# Varying a minibinder against a bacterial Rieske protein

A tryptophan on a strand of the target, a bacterial Rieske (2Fe-2S) protein, is the landmark of this binding site. The site's loops mix valines and leucines with histidines and acidic side chains.

Target sequence: MVSKGVDLGAVEAFADGAVQRVEAGGRGLVVVRHGDVFYVLRDICPHQGARLSDGQVTGQVAECGLGGEAVLERDGEILVCPWHGWQFDLCTGRSLVDGEKNRVRSYPVRIAAGRVLLELD

Starting minibinder, 93 residues: DDNLEISETEVKQFVQFILTKLIEAKRQGKSKKEMEEIAKMHIDDYLRDTGILSKKLIRRYKNKFKRIAEENYSDKYKPYANLVLNYLEELLQ

In silico complex, binder last:
């Protein structure tokens, strides 16, 4: 059976919490694994062009009230650019600040037969 | 250059970023002194990379940081914002 997506490799090639650059479809991409979920974004920060794959994942500063403590939510779902700390929601590619205008292209990903398959377009 | 424009978007991005780093440090059990050093490191890097180097520019940045942090985050984040503001004030001495 012919795969319809671009094969990025075996699921096991990506450690939990991995932030890895891959080249696919003539472009540099960053692959992020969080548990059993994979995210793929273009590997370029829209601010000044840093490689997002050189960054780290983190959580989001919570705005809802939680007891008396400041907290982070969504650990592993926010990608931080290494140069100036711009933060991107991995689910949408949008920055946490002015995300309508400041975003990175994201690509659908599916898992089939133990492979991470990227859908370009 | 004392005429450098300090972008609202870039201040908002840094507020979000530095609060994240300080809350991470607190979760990891870092002391207040260790958190102050983490803040200092990121602030020094940020000011150098953006060219906010004169006392005039640092004061303008500090005022924007304070306003944006107060407008966008509840009072429970104030201790973290104050680590940043205290260091910026130290640079103005």
């Amino acid at each position: 059976m012919v795969s319809k997506g671009v094969d990025l490799g075996a699921v096991e090639a990506f450690a939990d919490g991995a932030v890895q650059r891959v080249e696919a479809g003539g472009r540099g991409l960053v692959v992020v694994r969080h548990g059993d979920v994979f995210y793929v974004l273009r590997d370029i920060c829209p601010h000044q062009g840093a490689r997002l794959s050189d960054g780290q994942v983190t959580g989001q500063v919570a705005e809802c009230g939680l007891g008396g403590e400041a907290v982070l939510e969504r650990d592993g779902e926010i990608l931080v650019c290494p140069w100036h700390g711009w933060q991107f929601d991995l689910c949408t590619g949008r920055s946490l600040v002015d995300g309508e205008k400041n975003r990175v292209r994201s690509y659908p990903v599916r898992i089939a037969a133990g492979r991470v398959l990227l859908e370009l377009d | 250059d004392d005429n450098l424009e300090i972008s609202e978007t870039e201040v908002k991005q840094f507020v979000q970023f530095i609060l994240t780093k300080l809350i991470e440090a607190k979760r990891q059990g870092k002391s207040k002194k260790e958190m102050e050093e983490i803040a200092k490191m990121h602030i020094d890097d940020y000011l150098r990379d953006t060219g906010i180097l004169s006392k005039k520019l640092i004061r303008r940045y500090k005022n924007k940081f304070k306003r944006i942090a107060e407008e966008n985050y509840s009072d429970k984040y104030k201790p973290y914002a104050n680590l940043v503001l205290n260091y910026l004030e130290e640079l103005l001495q």

All structures here are computed, and each change in binding reflects a model's judgment of the interface rather than a measurement.

The binder's first helix lies across the target's Trp86, Val97 and Leu72, while its fourth helix meets the target loop around Ala70. Each mutant is compared with the baseline, the best design so far.

## Histidine in place of Lys21

Is binding preserved, improved or reduced with histidine in place of Lys21?

Prediction: Sharply reduced. This first-helix lysine only grazes the target's Gln56, yet the mutant cannot be placed reliably on the target. So faint a contact does not explain the loss.

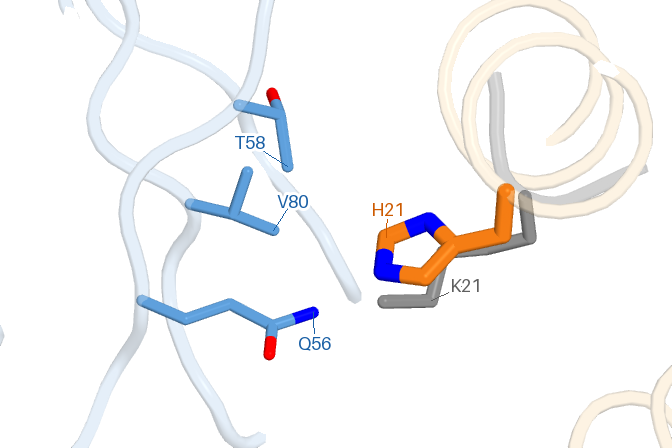
Histidine (orange) in place of Lys21 (gray), with the target's Gln56, Thr58 and Val80 in blue. These views use one predicted model apiece and draw its polar contacts as dashes; only those that persist from model to model count as bonds in the text.

## Valine in place of Ile23

Does the binder gain or lose affinity with valine in place of Ile23?

Prediction: Neither; affinity is about the same. The smaller side chain still reaches from the first helix to the target's Val61, Ala70, Val71 and Leu72, which may suffice even though binder Thr20 loses contacts. The baseline keeps isoleucine.

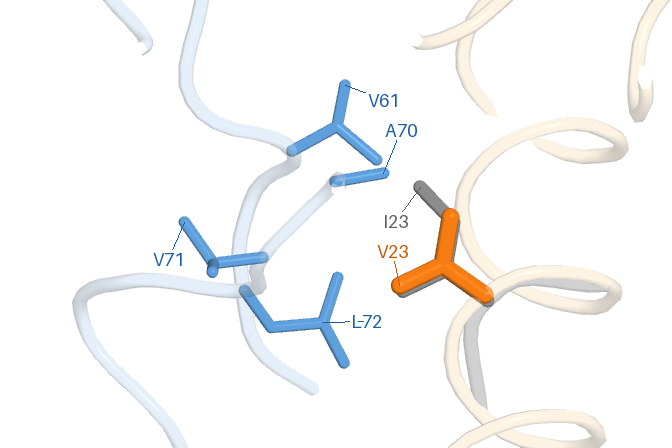
Valine in place of Ile23, with the target's Val61, Ala70, Val71 and Leu72.

## Tyrosine in place of Gln13

Is binding gained or reduced with tyrosine in place of Gln13?

Prediction: Reduced. The first-helix glutamine rests against the target's Trp86 and hydrogen-bonds to Ser95 and the Val97 backbone. Tyrosine gives up the backbone bond, and binder Thr9 loses hold of the target's Trp86 and Asp98, suggesting that the ring crowds this spot.

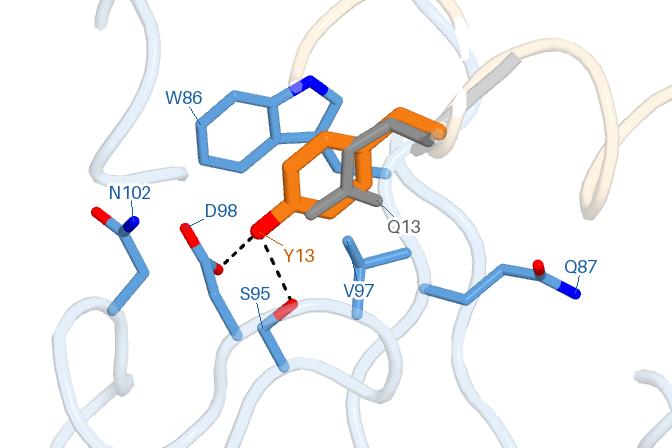
Tyrosine in place of Gln13, with the target's Trp86, Ser95, Val97 and Asp98.

## Tyrosine in place of Ile23, asparagine in place of Tyr73

Is binding preserved, improved or reduced after these two substitutions?

Prediction: Reduced. The new tyrosine misses the target's Val71, and asparagine gives up a binder loop's contact with target Val61. Binder Gln16 and Tyr77 also leave Val61. Thinner hydrophobic packing may outweigh a new salt bridge from binder Lys26 to target Glu69, though neither substitution can be blamed alone.

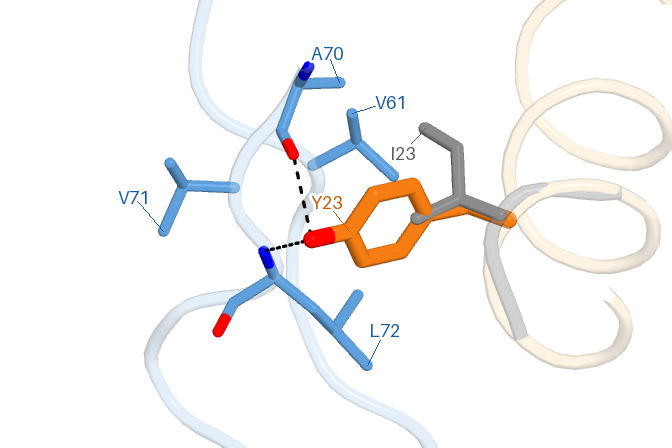
Tyrosine in place of Ile23, with the target's Val61, Ala70, Val71 and Leu72.

## Lysine in place of Asn72

Does the mutant with lysine in place of Asn72 gain or lose affinity?

Prediction: Neither; affinity is conserved. The third-helix asparagine has no lasting target contact, whereas lysine forms a salt bridge with the target's Glu63. Charge pairs often add little where water competes, and this one is not kept.

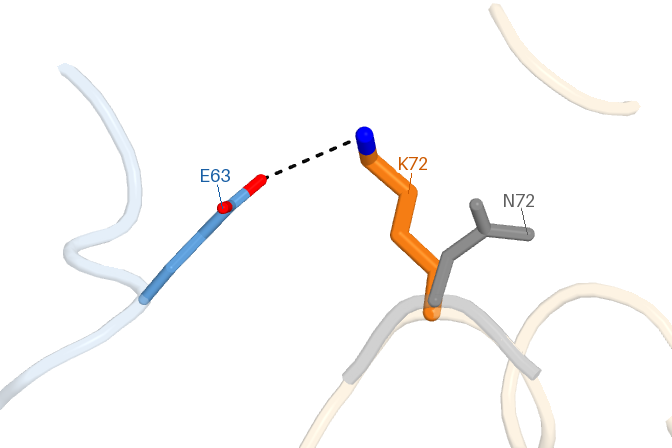
Lysine in place of Asn72, with the target's Glu63.

## Lysines in place of Arg27 and Arg48

Is binding gained or reduced when both arginines become lysine?

Prediction: Neither; it is essentially unchanged. Position 27, on the first helix, loses its salt bridge to the target's Asp75, which therefore seems dispensable. Position 48, on the second, has no steady partner on the target either way. Both arginines stay.

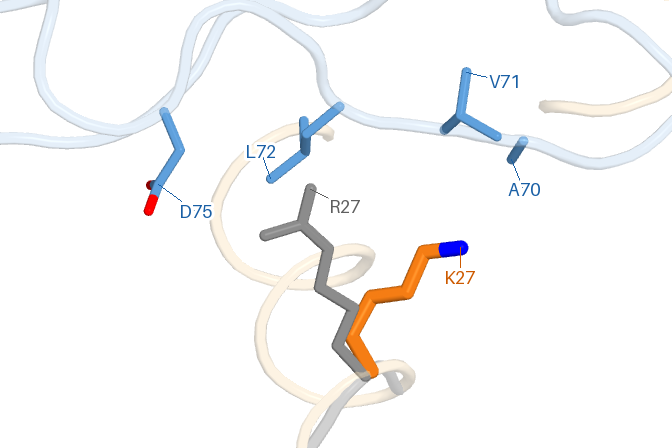
Lysine in place of Arg27, with the target's Leu72 and Asp75.

## Methionine in place of Thr50

Is binding preserved, improved or reduced with methionine in place of Thr50?

Prediction: Improved. Threonine makes no stable contact from the second helix, but the longer, flexible methionine reaches the target's His84. Binder Lys76 also settles against target Glu69. The added packing may contribute, and this mutant becomes the baseline.

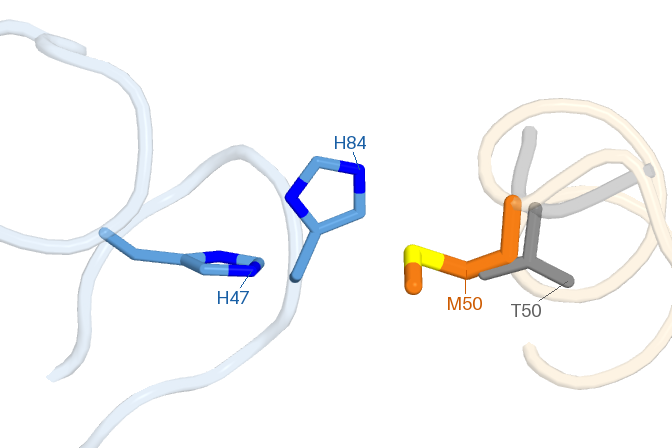
Methionine in place of Thr50, with the target's His47 and His84.

## Arginine in place of Phe14

Does affinity rise or fall with arginine in place of Phe14?

Prediction: It rises. The first-helix phenylalanine has no consistent contact with the target, while arginine hydrogen-bonds to the backbone of target His84. A long side chain tipped with hydrogen-bond donors plausibly suits that gap. Arg14 joins Met50 in the baseline.

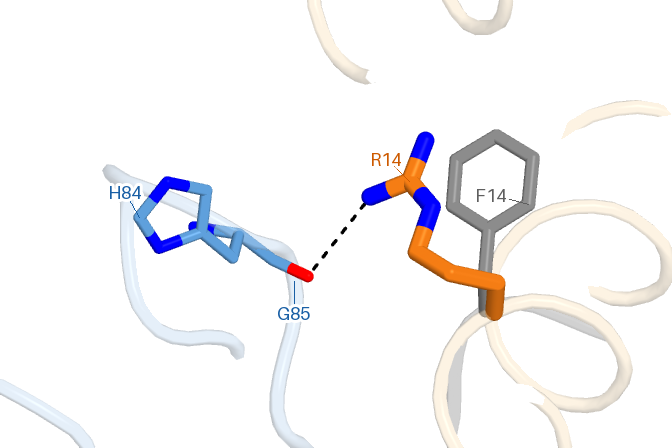
Arginine in place of Phe14, with the target's His84 and Gly85.

## Histidine in place of Lys76

Is binding gained or reduced with histidine in place of Lys76?

Prediction: Neither; it holds about level. The fourth-helix lysine lies against the target's Glu69 and Ala70. Histidine keeps Glu69 and trades Ala70 for packing and a backbone hydrogen bond at Gly68, apparently an even exchange. Lysine stays.

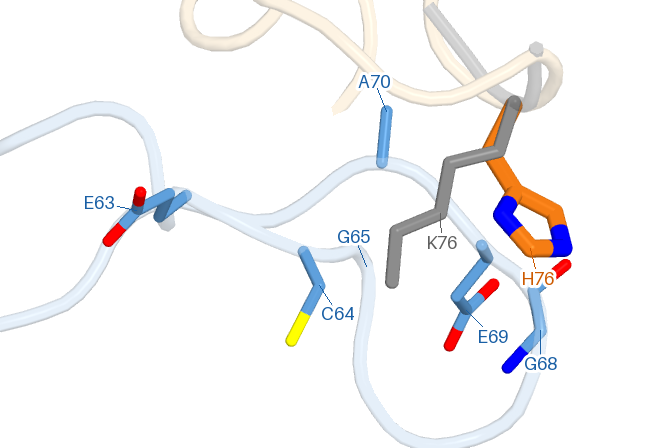
Histidine in place of Lys76, with the target's Gly68, Glu69 and Ala70.

## Leucine in place of Gln16, alanine in place of Val84

Is binding preserved, improved or reduced by this pair?

Prediction: Improved. On the first helix, glutamine touches the target's Val61 and Val97, while leucine nestles against Val61, Gln87 and Leu96. A nonpolar side chain probably suits this largely hydrophobic patch. Binder position 84, on the fourth helix, has no steady target contact before or after, but its contribution cannot be separated. Both substitutions enter the baseline.

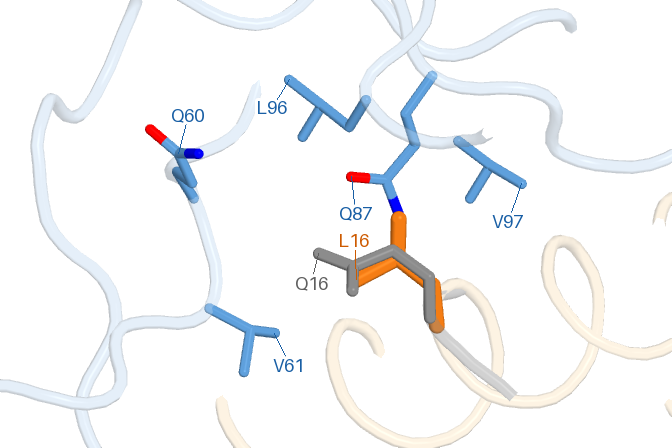
Leucine in place of Gln16, with the target's Val61, Gln87, Leu96 and Val97.

## Tyrosine in place of Glu10, histidine in place of Asp49

Does this double mutant gain or lose affinity against the baseline?

Prediction: It loses a great deal. First-helix position 10 still hydrogen-bonds to the target's His47 and now touches Trp86, and second-helix position 49 still bonds to target His84. However, binder Tyr46 and Met50 both leave His84, and binder Lys76 leaves target Gly68. The added bulk or the removal of negative charge may be responsible.

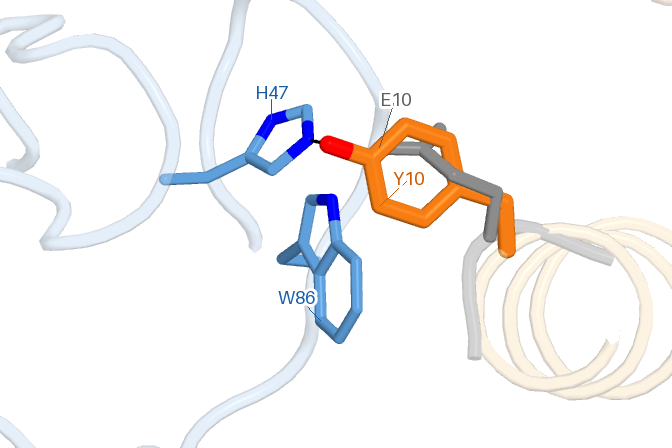
Tyrosine in place of Glu10, with the target's His47 and Trp86.

## Lysine in place of Tyr80

Is binding gained or reduced with lysine in place of Tyr80?

Prediction: Neither; it is about the same. The fourth-helix ring leans on the target's Ala70, which lysine only brushes. Binder Ile23 regains contact with target Val61, perhaps compensating. Tyrosine stays.

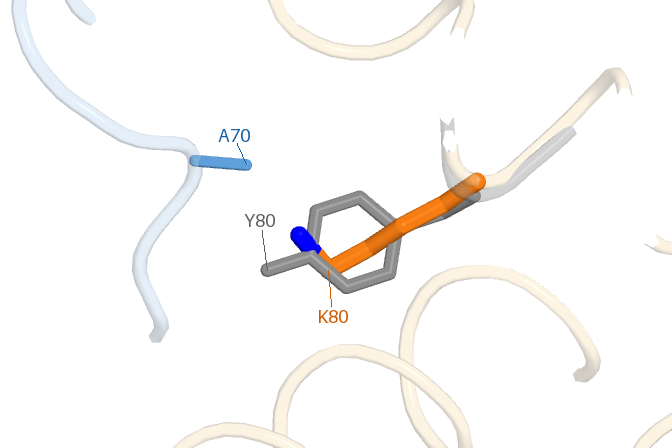
Lysine in place of Tyr80, with the target's Ala70.

## Arginine in place of Leu4, methionine in place of Glu10

Is binding preserved, improved or reduced following these substitutions?

Prediction: Reduced. Neither residue at position 4, in a binder loop, engages the target steadily. Methionine merely skims the target's His47 and Trp86, giving up glutamate's hydrogen bond to His47. Both mutants lacking Glu10 fare worse, hinting that the acid matters, but each carries a second substitution.

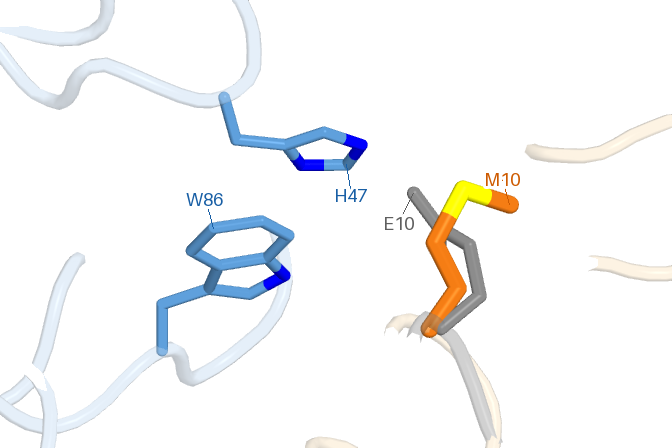
Methionine in place of Glu10, with the target's His47 and Trp86.

## Methionine in place of Arg27

Does the binder gain or lose affinity with methionine in place of Arg27?

Prediction: Neither; affinity is conserved. Methionine keeps arginine's contact with the target's Leu72, which binder Glu24 now also touches. As with lysine, losing the salt bridge to target Asp75 appears to cost little. The baseline stands.

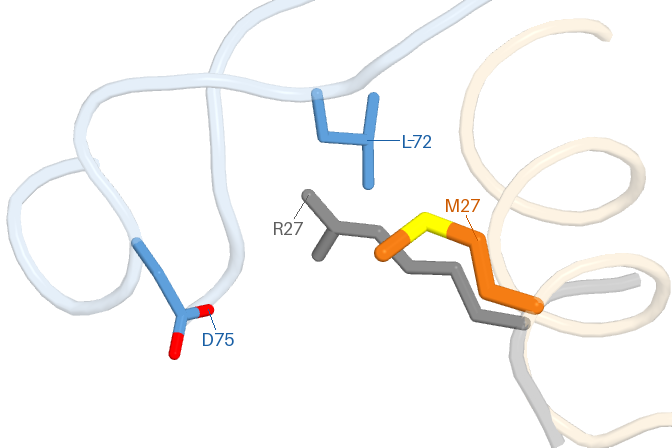
Methionine in place of Arg27, with the target's Leu72 and Asp75.

## Histidine in place of Tyr46

Is binding gained or reduced with histidine in place of Tyr46?

Prediction: Neither; it hardly moves. This second-helix position and binder Met50 both lose contact with the target's His84, while binder Leu16 picks up target Val97. Packing against His84 may therefore be only part of methionine's earlier benefit. Tyrosine stays.

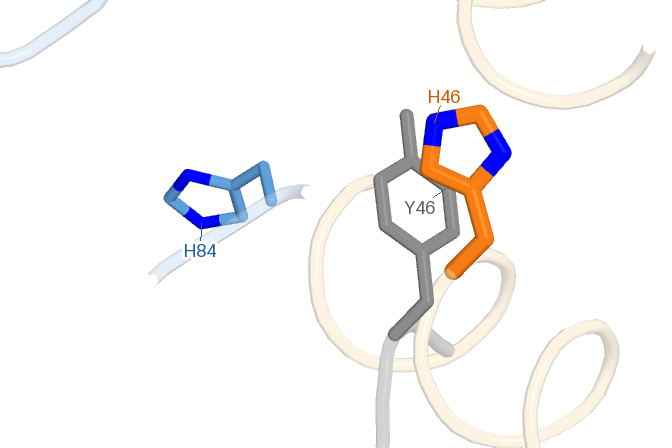
Histidine in place of Tyr46, with the target's His84.

## Phenylalanine in place of Leu16, asparagine in place of Tyr77

Is binding preserved, improved or reduced with the two together?

Prediction: Reduced. Phenylalanine keeps the target's Leu96 but exchanges Val61 and Gln87 for Val97. On the fourth helix, asparagine hydrogen-bonds to target Glu63, giving up tyrosine's packing against Val61 and Ala62 and its bond to the Ala62 backbone. Both positions thus leave Val61, a plausible cause that cannot be pinned on either alone.

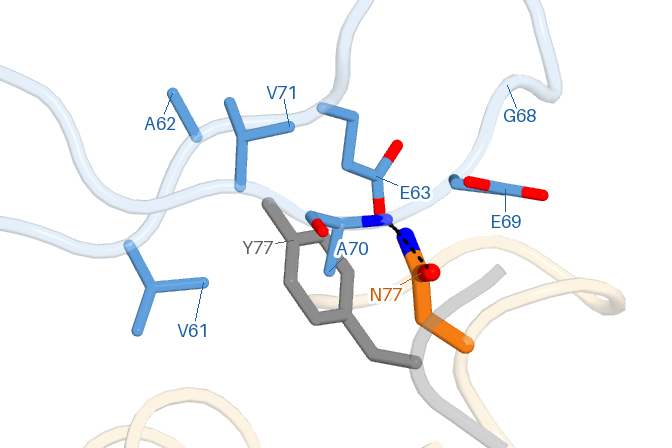
Asparagine in place of Tyr77, with the target's Val61, Ala62, Glu63 and Ala70.

## Arginine in place of Lys21

Does affinity rise or fall with arginine in place of Lys21?

Prediction: Neither; it is conserved. Like lysine, arginine grazes the target's Gln56, and it also brushes Thr58 and Val80. Given histidine's result, length or positive charge may matter here. Lysine stays.

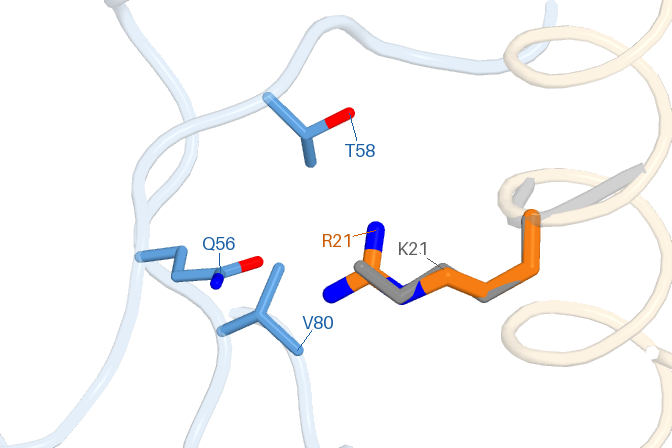
Arginine in place of Lys21, with the target's Gln56, Thr58 and Val80.

## What this target wants from a binder

The best design combines Arg14, Leu16, Met50 and Ala84. It is predicted to bind far better than the start, with a confidently modelled interface.

Final sequence: DDNLEISETEVKQRVLFILTKLIEAKRQGKSKKEMEEIAKMHIDDYLRDMGILSKKLIRRYKNKFKRIAEENYSDKYKPYANLALNYLEELLQ

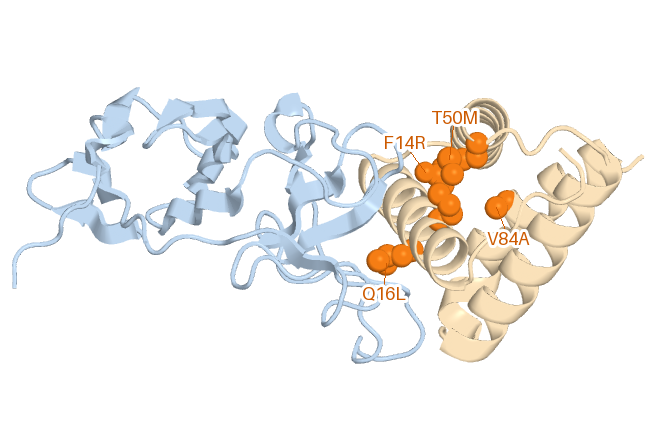
The final complex, with the target in pale blue, the binder in pale orange and side chains that differ from the start as orange spheres.

The binder's first helix carries most of the interface. There the predictions favor glutamine at 13 beside the target's Trp86, arginine at 14 reaching the target's His84 backbone, and branched hydrophobic residues at 16 and 23. Binder Phe17 and Thr20 add contacts but are never varied. Elsewhere, the predictions favor methionine at 50 and, less certainly, tyrosines at 73 and 77 covering the target's Val61.

They disfavor tyrosine at 13 and especially histidine at 21, where a long, positive side chain fares better. Paired substitutions also caution against replacing the binder's acidic Glu10 and Asp49 or putting aromatic rings at 16 and 23. Salt bridges to the target's Glu63 and Asp75 make little predicted difference.